Antibody variants against a TTHB210-like protein

The target is a TTHB210-like domain-containing protein from Deinococci, and the sequence used here may be just one domain of it. The site is made mostly of loops, with some helix and strand alongside.

Target sequence: MVGVLAQQAGEKAKRLGLPEGTVQLTPCVPGMGEHWAKPSDLPFGPIYGVMGEKVVFVEIMVSQTDFAAGKSWTEVLRPLKGYAIDHVDMEFLPKGHEGYEVPHYDIHAYFVSHTDHTKYCP

Starting antibody Fv: VH: QITLKESGPTLVKPTQTLTLTCTVSGFSVKDYVMNWIRQPPGKALEWLGVIYFQDQKEYNAAFMSRLTITKDNSKNQVVLTMNNMDPVDTATYYCARNRFFGISRTIAYWGQGTLVTVSS VL: DIQMTQSPSSLSASVGDRVTITCKASQDISSSLAWYQQKPGKAPKLLIYDASTRFTGVPDRFSGSGYGTDFTFTISSLQPEDIATYFCQQYKDYPYTFGQGTKLEIK

This is the structural model for those sequences.
Amino acid sequence: MVGVLAQQAGEKAKRLGLPEGTVQLTPCVPGMGEHWAKPSDLPFGPIYGVMGEKVVFVEIMVSQTDFAAGKSWTEVLRPLKGYAIDHVDMEFLPKGHEGYEVPHYDIHAYFVSHTDHTKYCP
Amino acid sequence: QITLKESGPTLVKPTQTLTLTCTVSGFSVKDYVMNWIRQPPGKALEWLGVIYFQDQKEYNAAFMSRLTITKDNSKNQVVLTMNNMDPVDTATYYCARNRFFGISRTIAYWGQGTLVTVSS
Amino acid sequence: DIQMTQSPSSLSASVGDRVTITCKASQDISSSLAWYQQKPGKAPKLLIYDASTRFTGVPDRFSGSGYGTDFTFTISSLQPEDIATYFCQQYKDYPYTFGQGTKLEIK
């Protein structure tokens, strides 16, 4: 019984092609979907957006302090196998948001159109 | 008002299985990540494990072989089961909720705790 | 596992004093550190998270600082109600681990 439940809990992440250890961290968030990540990768990411059985974005959060210090990020926001980036949103949050309350940029690489994702989780 | 309350036996004998229930109000367990932590008398807190969405879980490796954490969304409860109790497992047991869903890793809301004594 | 070492294990201070408690992590935890207050017979209360951010409702006299492995918790002007044990906790990696605590008493 326990082994069957643990196997089923991990199968959605595998079906979605998410990295090992990725777990759901939020319910469906309006305009974005569910947020999935490895807890140890937070706050930077990558964080994956999920709607039903598909991944709809990959996101990183970069602090204003790191950006101002000239830090470089390479090979970030790589789409999962079978997905293509439709567009990138780079949004500055001067007070942060719940979950990361320092000034930072949320950088989303969406795999779906802007029109589609803004309708998620009404 | 967010509240969490642990309930279950206060005395168990060595080798017995402990079952503790955390009943919450002011939020739905289905929407939040829930932790179990214990504190042996006079000692540091020990994190036991966490349960996420989709019945996803992470256990402290030191307890993993005898620990099970489950949610009952319909009763708004989280349940801790710990097998093969030993006197060294005597502690106050707490359930606790993360600050903001699971994306905040900070444990912000704690139950009052329940002391479990393991002795013959 | 990441070990959290607190200093001192206990201290005595007078009302109005500045109190400083330190916490050292055995490896880099960036800013993934929280401070808790625990009064006898009560659950811990979250005071500081992300090393320096005060939780809602926490008085301004409580503050935290640090990054990486070395962290400091400060009470700028000790009040009688601050008698408690104070703990640090890392949440960088599982298992989450706590410092052994600092028991604070009023002279």
């Amino acid at each position: 019984m326990v082994g069957v439940l643990a196997q089923q809990a991990g199968e959605k992440a595998k079906r979605l092609g998410l990295p090992e250890g990725t777990v759901q961290l939020t319910p469906c968030v309006p305009g974005m979907g569910e947020h999935w990540a490895k807890p140890s990768d937070l706050p930077f990411g990558p964080i994956y957006g999920v709607m039903g059985e598909k991944v709809v974005f990959v996101e990183i959060m970069v602090s204003q302090t790191d950006f101002a210090a000239g830090k470089s990020w390479t090979e970030v926001l790589r789409p999962l196998k079978g997905y293509a980036i439709d567009h990138v949103d780079m949004e500055f949050l001067p007070k942060g948001h719940e979950g990361y309350e320092v000034p930072h940029y949320d950088i989303h690489a969406y795999f779906v159109s802007h029109t589609d994702h803004t309708k998620y989780c009404p | 008002q967010i509240t969490l309350k642990e309930s279950g036996p206060t005395l168990v004998k060595p080798t017995q299985t402990l079952t503790l229930t955390c009943t919450v109000s002011g939020f739905s367990v289905k929407d939040y990540v829930m932790n179990w932590i214990r504190q042996p008398p006079g000692k540091a807190l020990e994190w036991l494990g966490v349960i996420y969405f989709q019945d996803q879980k992470e256990y402290n490796a030191a307890f993993m072989s005898r620990l099970t954490i489950t949610k009952d969304n319909s009763k708004n409860q989280v349940v801790l089961t710990m097998n093969n109790m030993d006197p060294v497992d005597t502690a106050t047991y707490y359930c606790a909720r993360n600050r903001f869903f699971g994306i905040s890793r900070t444990i912000a809301y704690w139950g009052q705790g329940t002391l479990v004594t393991v002795s013959s | 596992d990441i070990q959290m070492t607190q200093s001192p294990s206990s201290l005595s201070a007078s009302v109005g004093d500045r109190v400083t408690i330190t916490c050292k992590a055995s490896q880099d935890i960036s800013s993934s550190l929280a401070w808790y207050q625990q009064k006898p017979g009560k659950a811990p209360k979250l005071l500081i998270y992300d090393a320096s951010t005060r939780f809602t409702g926490v008085p301004d006299r409580f503050s935290g600082s640090g990054y990486g492995t070395d962290f400091t918790f400060t009470i700028s002007s000790l009040q009688p109600e601050d008698i408690a044990t104070y703990f640090c906790q890392q949440y960088k990696d599982y298992p989450y681990t706590f410092g052994q605590g600092t028991k604070l008493e009023i002279k």

Numbering runs sequentially along each chain and follows no antibody scheme. Binder residues are labelled heavy or light, and unlabelled residues belong to the target. The site includes a loop from G21 to P27, a patch around P39, and an acidic loop from H97 to E101. At the start, heavy CDR-H2 lies against the first loop, while heavy CDR-H3 reaches all three regions.

All structures and binding changes here come from computation, with nothing measured at the bench. Each mutant is built on the best design so far, the baseline, and compared with it.

The first mutant combines light K92H and light D93N, and versus the baseline it is probably the weaker binder. Both original CDR-L3 residues only graze S40. The mutant cannot be placed reliably on the target, and such faint starting contacts do not explain the loss. We keep the starting design.

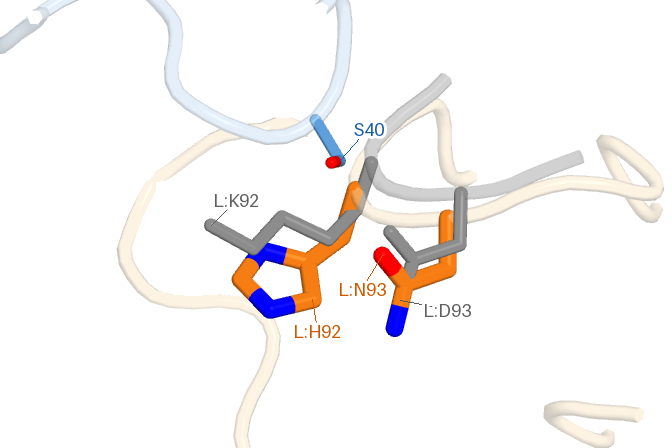
Light K92H and light D93N beside S40, with old side chains in gray, new ones in orange and target residues in blue. These views use one predicted model apiece and draw its polar contacts as dashes; some don't hold up in repeat predictions, and the text doesn't count them.

For heavy F53M with heavy G102F, we'd expect binding to be far weaker than the baseline's. Heavy F53, in CDR-H2, rests along Q24, L25, T26 and P27. Heavy G102, in CDR-H3, makes a backbone-to-backbone hydrogen bond with L25. Glycine lets main chains approach closely, so a bulky ring might disrupt that pairing, but there is no trustworthy mutant structure and either edit could be responsible. Neither is kept.

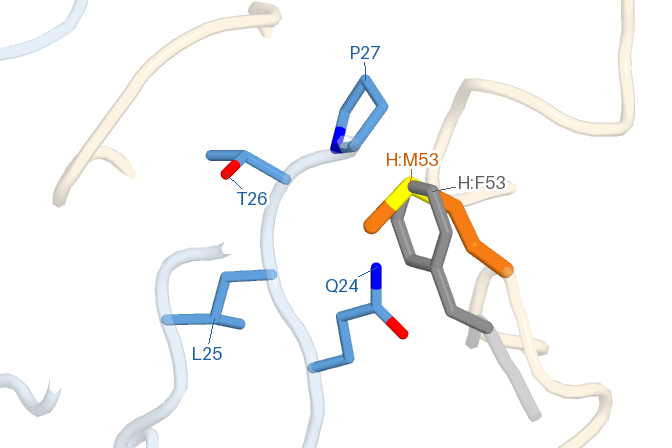
Heavy F53M with Q24, L25, T26 and P27.

Once heavy Y52F and heavy G102I are introduced, predicted binding becomes much weaker. Heavy Y52, in CDR-H2, contacts V23, L25 and P39, and its edit removes only a hydroxyl. Adding a branched side chain at heavy 102, next to the L25 backbone, seems the larger disturbance. With the new arrangement uncertain, that remains an inference, and the baseline stands.

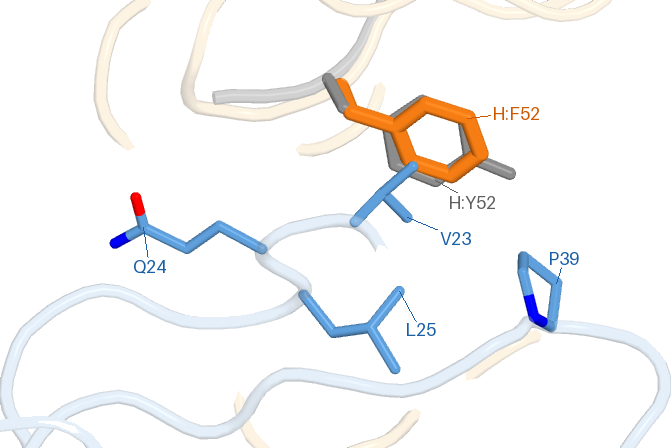
Heavy Y52F with V23, Q24, L25 and P39.

Next come heavy F101I and light Y49K, which together probably make a far weaker binder than the baseline. Heavy F101, in CDR-H3, lies on T26 and P27, and the framework residue light Y49 touches E101. Lysine could in principle pair with that glutamate, but no dependable complex emerges to show it. Losing either aromatic surface may be the cost, and both edits are dropped.

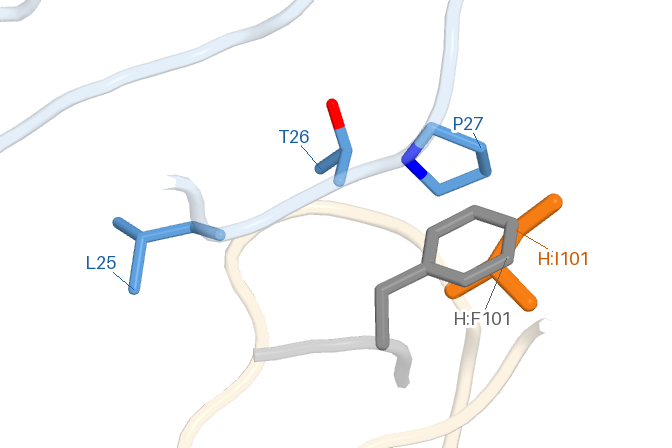
Heavy F101I with L25, T26 and P27.

For heavy F53N alone, we'd expect much weaker binding than the baseline's. The ring that covers Q24 through P27 gives way to a short polar amide, whose contacts cannot be assigned with confidence. Because this is a single edit, the loss belongs to heavy 53, which seems to need nonpolar surface against the loop. The starting design remains the baseline.

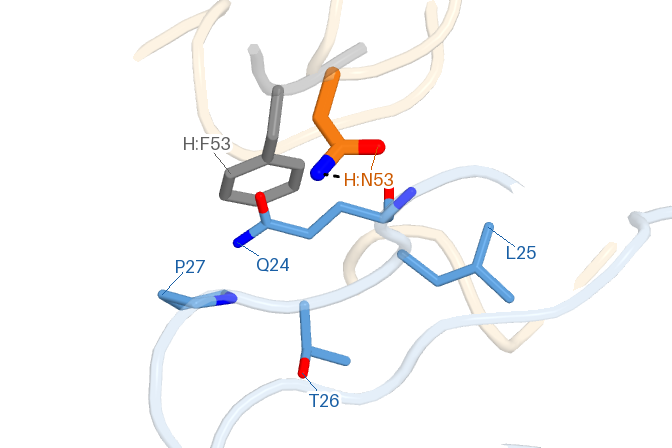
Heavy F53N with Q24, L25, T26 and P27.

Once heavy E58F is introduced, the antibody becomes a far tighter binder in the prediction. The CDR-H2 glutamate has no consistent target contact, whereas phenylalanine settles against V23 and P39. These nonpolar residues also meet heavy Y52, so the ring plausibly extends a hydrophobic cluster. Elsewhere, light K92 gains a hydrogen bond to the S40 backbone. This mutant becomes the baseline.

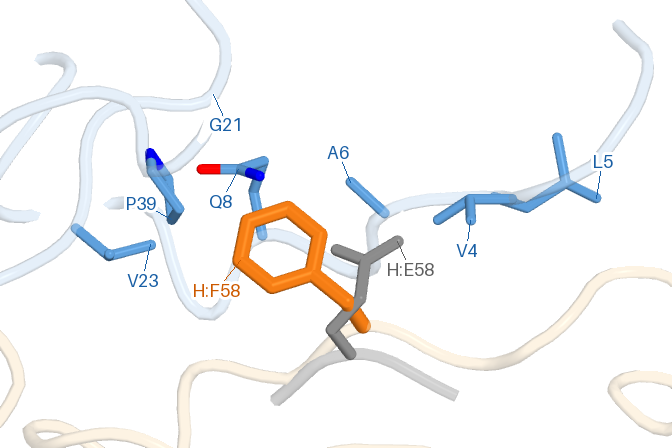
Heavy E58F with V23, P39 and nearby target residues including L5, Q8 and G21.

Versus this baseline, the mutant with heavy F100H and heavy G102I is probably much the weaker binder. Heavy F100, in CDR-H3, rests on E98 and G99, while heavy G102 still pairs with L25. Where the replacements would sit is unresolved. Heavy G102I now appears in large losses with different partners, which casts suspicion on it without isolating it. Neither edit is carried forward.

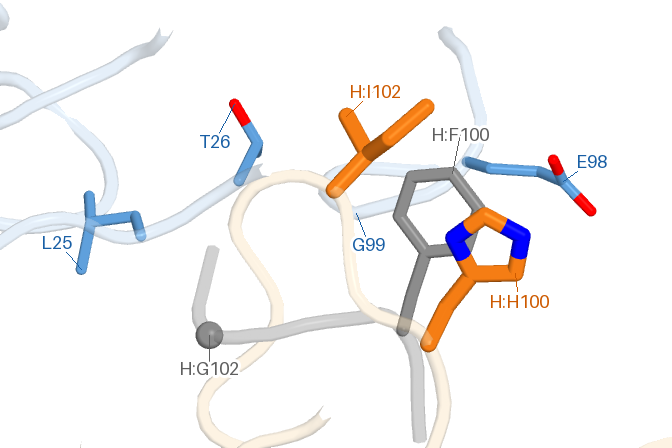
Heavy G102I and heavy F100H laid onto the earlier design's pose, with L25, T26, E98 and G99.

For heavy F53L with heavy F101Y, we'd expect binding to be stronger than the baseline's. Leucine covers the same Q24 to P27 stretch, and tyrosine stays on T26 and P27. Heavy I103 picks up G99, while light K92 loses its bond to S40. These shifts do not clearly explain the gain or assign it to one edit. Still, leucine is close to asparagine in size and is tolerated, suggesting that heavy 53 needs hydrophobicity more than a ring. Both edits enter the baseline.

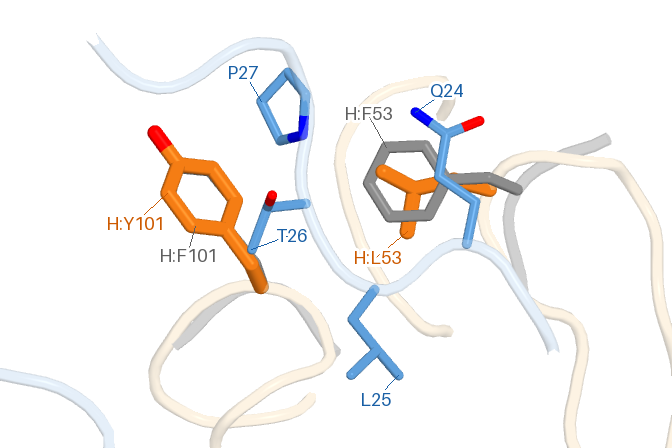
Heavy F53L and heavy F101Y with Q24, L25, T26 and P27.

With heavy F100A and heavy Y101N introduced, modelled binding becomes tighter again. Alanine keeps contact with E98 but releases G99, which heavy S104 now meets. Asparagine leaves P27, keeps T26 and reaches E98, with hydrogen bonds from its side chain to the E98 backbone and from its backbone to the E98 side chain. Smaller residues may let CDR-H3 fit this polar loop more closely, though the edits cannot be credited separately. This is the new baseline.

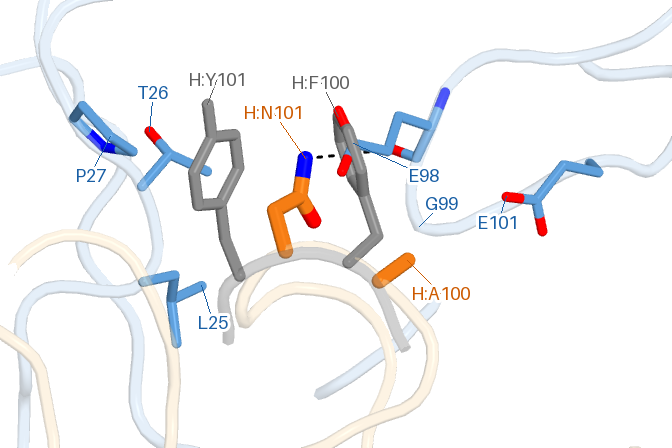
Heavy Y101N and heavy F100A with L25, T26, P27, E98, G99 and E101.

Against that baseline, heavy N101L with heavy G102L probably gives a far weaker binder. Heavy L101 touches P27 in place of T26 and E98, and the hydrogen bonds to E98 disappear. Heavy L102 reaches T26 and H35 but lacks the backbone bond to L25. Heavy I103 shifts from L25 and T26 to L42 and M61, and heavy S104 leaves G99. The loop appears to be displaced, and we discard both edits.

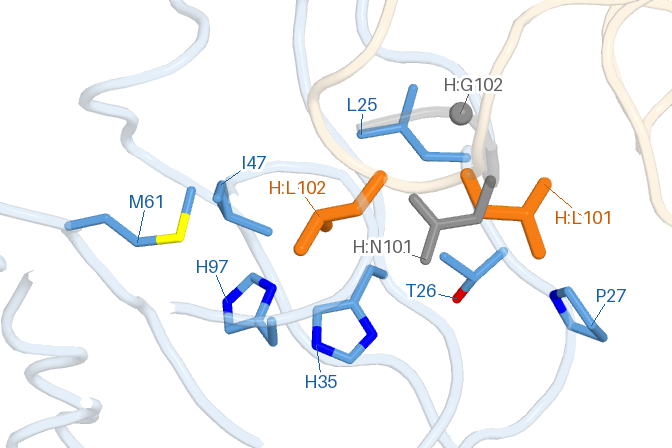
Heavy N101L and heavy G102L with target residues including L25, T26, P27, H35 and M61.

For heavy Y32H with heavy S104Q, we'd expect weaker binding than the baseline's. Heavy Y32, in CDR-H1, only brushes E98, and histidine makes no lasting contact. Glutamine at heavy 104 meets G99 just as serine does. Farther away, heavy Q56 loses its packing against A9, and heavy R105 its packing against L42. A small shift of the whole interface could be involved, but the local contacts say little. The baseline is unchanged.

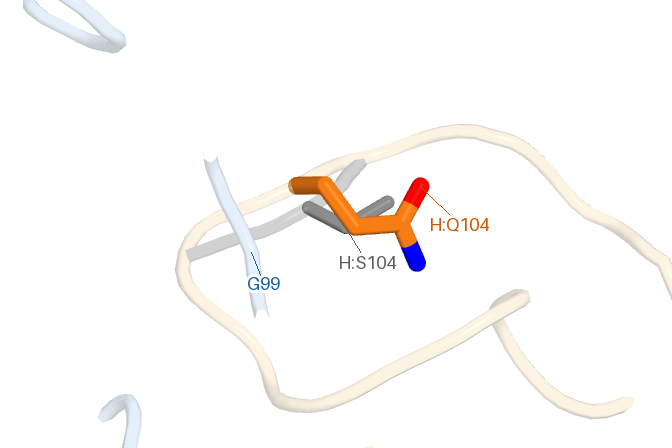
Heavy S104Q with G99.

Once heavy A100P is introduced, the antibody is predicted to bind more weakly. Proline keeps E98 and adds G99, heavy I103 reaches H35, and light Y49 forms a hydrogen bond with E101. However, heavy N101 loses its packing and hydrogen bonds with E98. Proline restricts the backbone and may hold its neighbour out of position, at a cost the added contacts do not repay. Alanine stays.

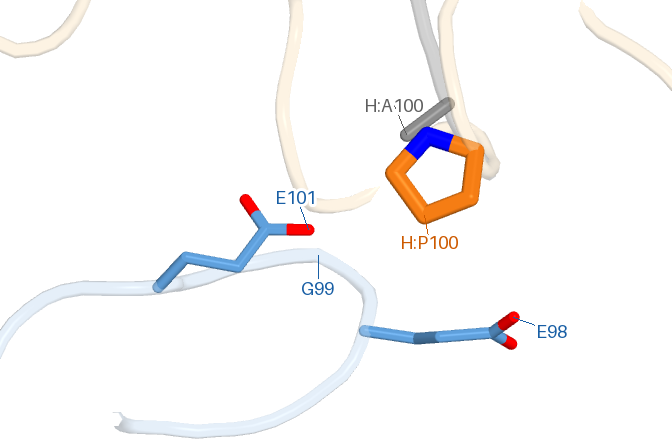
Heavy A100P with E98, G99 and E101.

The mutant carrying heavy A100R and heavy G102W is probably a much weaker binder than the baseline. Arginine adds a salt bridge to E98. Tryptophan spreads over T26, V29, H35, H97 and E98, hydrogen bonding to H97 and the E98 backbone. Yet the backbone pairing with L25 is gone, and heavy N101 loses its packing on T26 and E98 and its bond to the E98 backbone. E101 gains a hydrogen bond from light Y49 but also lies near the like-charged light D50. The new contacts apparently cannot replace the original loop fit, and neither edit is kept.

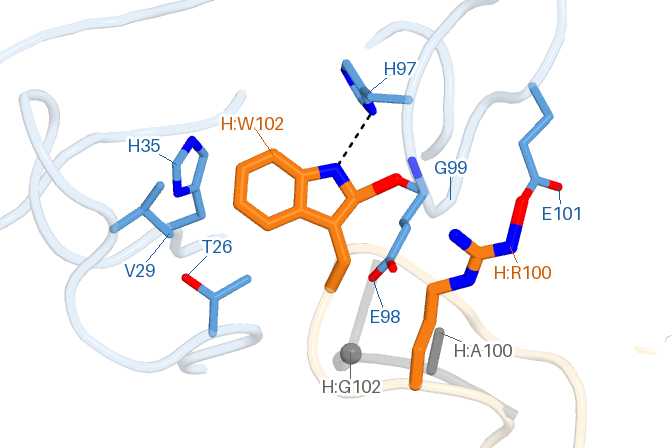
Heavy G102W and heavy A100R, with the old binder laid onto the new pose, among T26, V29, H35, H97, E98, G99 and E101.

For heavy D31N with heavy S104L, we'd expect binding far below the baseline's. Each position keeps its partner, P27 for heavy 31 in CDR-H1 and G99 for heavy 104. Heavy I103 gains H35 and light Y49 gains E101, but heavy N101 loses its hold on E98. Extra bulk at heavy 104 may unsettle the loop, which would also fit the glutamine result, although neither mutant isolates that position. We retain the baseline.

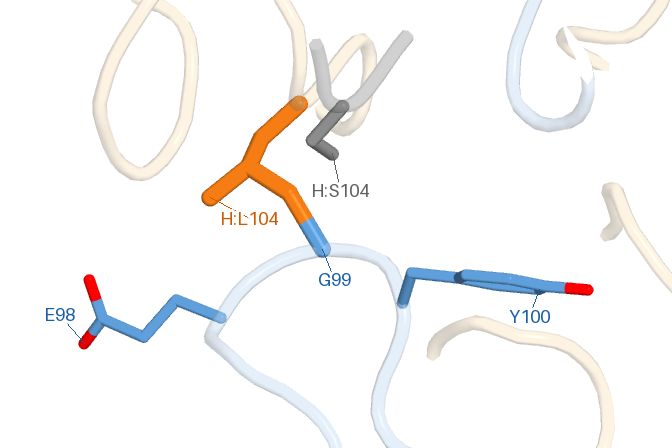
Heavy S104L with E98, G99 and Y100.

Once heavy Y32L and heavy R99N are introduced, computed binding weakens. Leucine gives up the marginal contact with E98. In CDR-H3, heavy R99 forms a salt bridge with E101, which the shorter, neutral asparagine hardly reaches. Heavy N101 again parts from E98, while heavy I103 meets H35 and light Y49 hydrogen bonds to E101. Lost charge pairing is a plausible contributor, and these edits are also set aside.

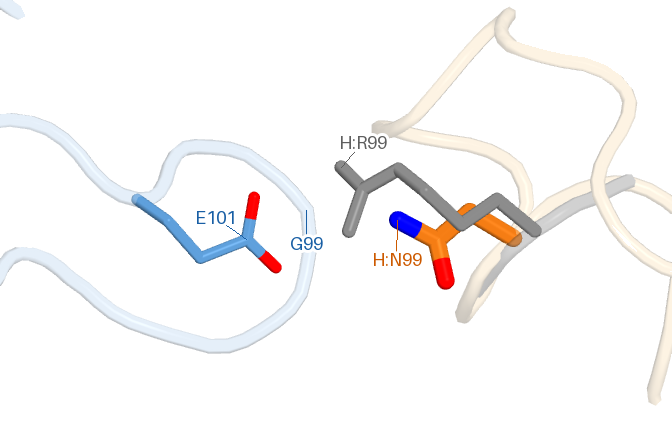
Heavy R99N with G99 and E101.

The best design overall therefore carries heavy F53L, E58F, F100A and F101N relative to the start, with the light chain unchanged. Its interface is modelled with confidence, and it is predicted to bind far more strongly than the starting antibody.

Final antibody Fv: VH: QITLKESGPTLVKPTQTLTLTCTVSGFSVKDYVMNWIRQPPGKALEWLGVIYLQDQKFYNAAFMSRLTITKDNSKNQVVLTMNNMDPVDTATYYCARNRANGISRTIAYWGQGTLVTVSS VL: DIQMTQSPSSLSASVGDRVTITCKASQDISSSLAWYQQKPGKAPKLLIYDASTRFTGVPDRFSGSGYGTDFTFTISSLQPEDIATYFCQQYKDYPYTFGQGTKLEIK

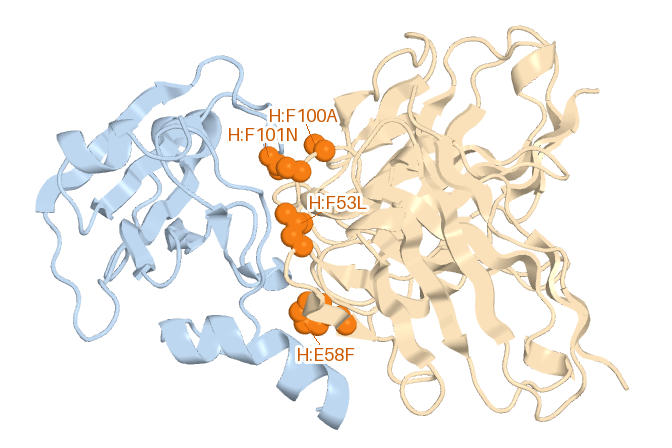
The whole final complex, with the target in pale blue, the binder in pale orange and side chains that differ from the start as orange spheres.

Against this target, the predictions favor nonpolar packing from CDR-H2: aromatic rings at heavy 52 and 58 over V23 and P39, and a hydrophobic residue such as leucine at heavy 53 along Q24 to P27. The evidence is most direct at heavy 53 and 58, where single edits have large effects.

In CDR-H3, they favor a compact fit supported by polar bonds. Heavy R99 pairs with E101, a small alanine at heavy 100 accompanies an asparagine at heavy 101 that hydrogen bonds with E98, and heavy G102 meets the L25 backbone. Heavy I103 covers L25, T26 and G99, the small heavy S104 sits by G99, and heavy R105 reaches P39 and L42.

They argue against a short polar residue at heavy 53 and proline at heavy 100. From paired edits only, they also discourage enlarging heavy 104, removing the charge at heavy 99 and, most consistently, replacing heavy G102 with something bulky. Added contacts are not expected to help when they come at the expense of the hydrogen bonds to L25 and E98.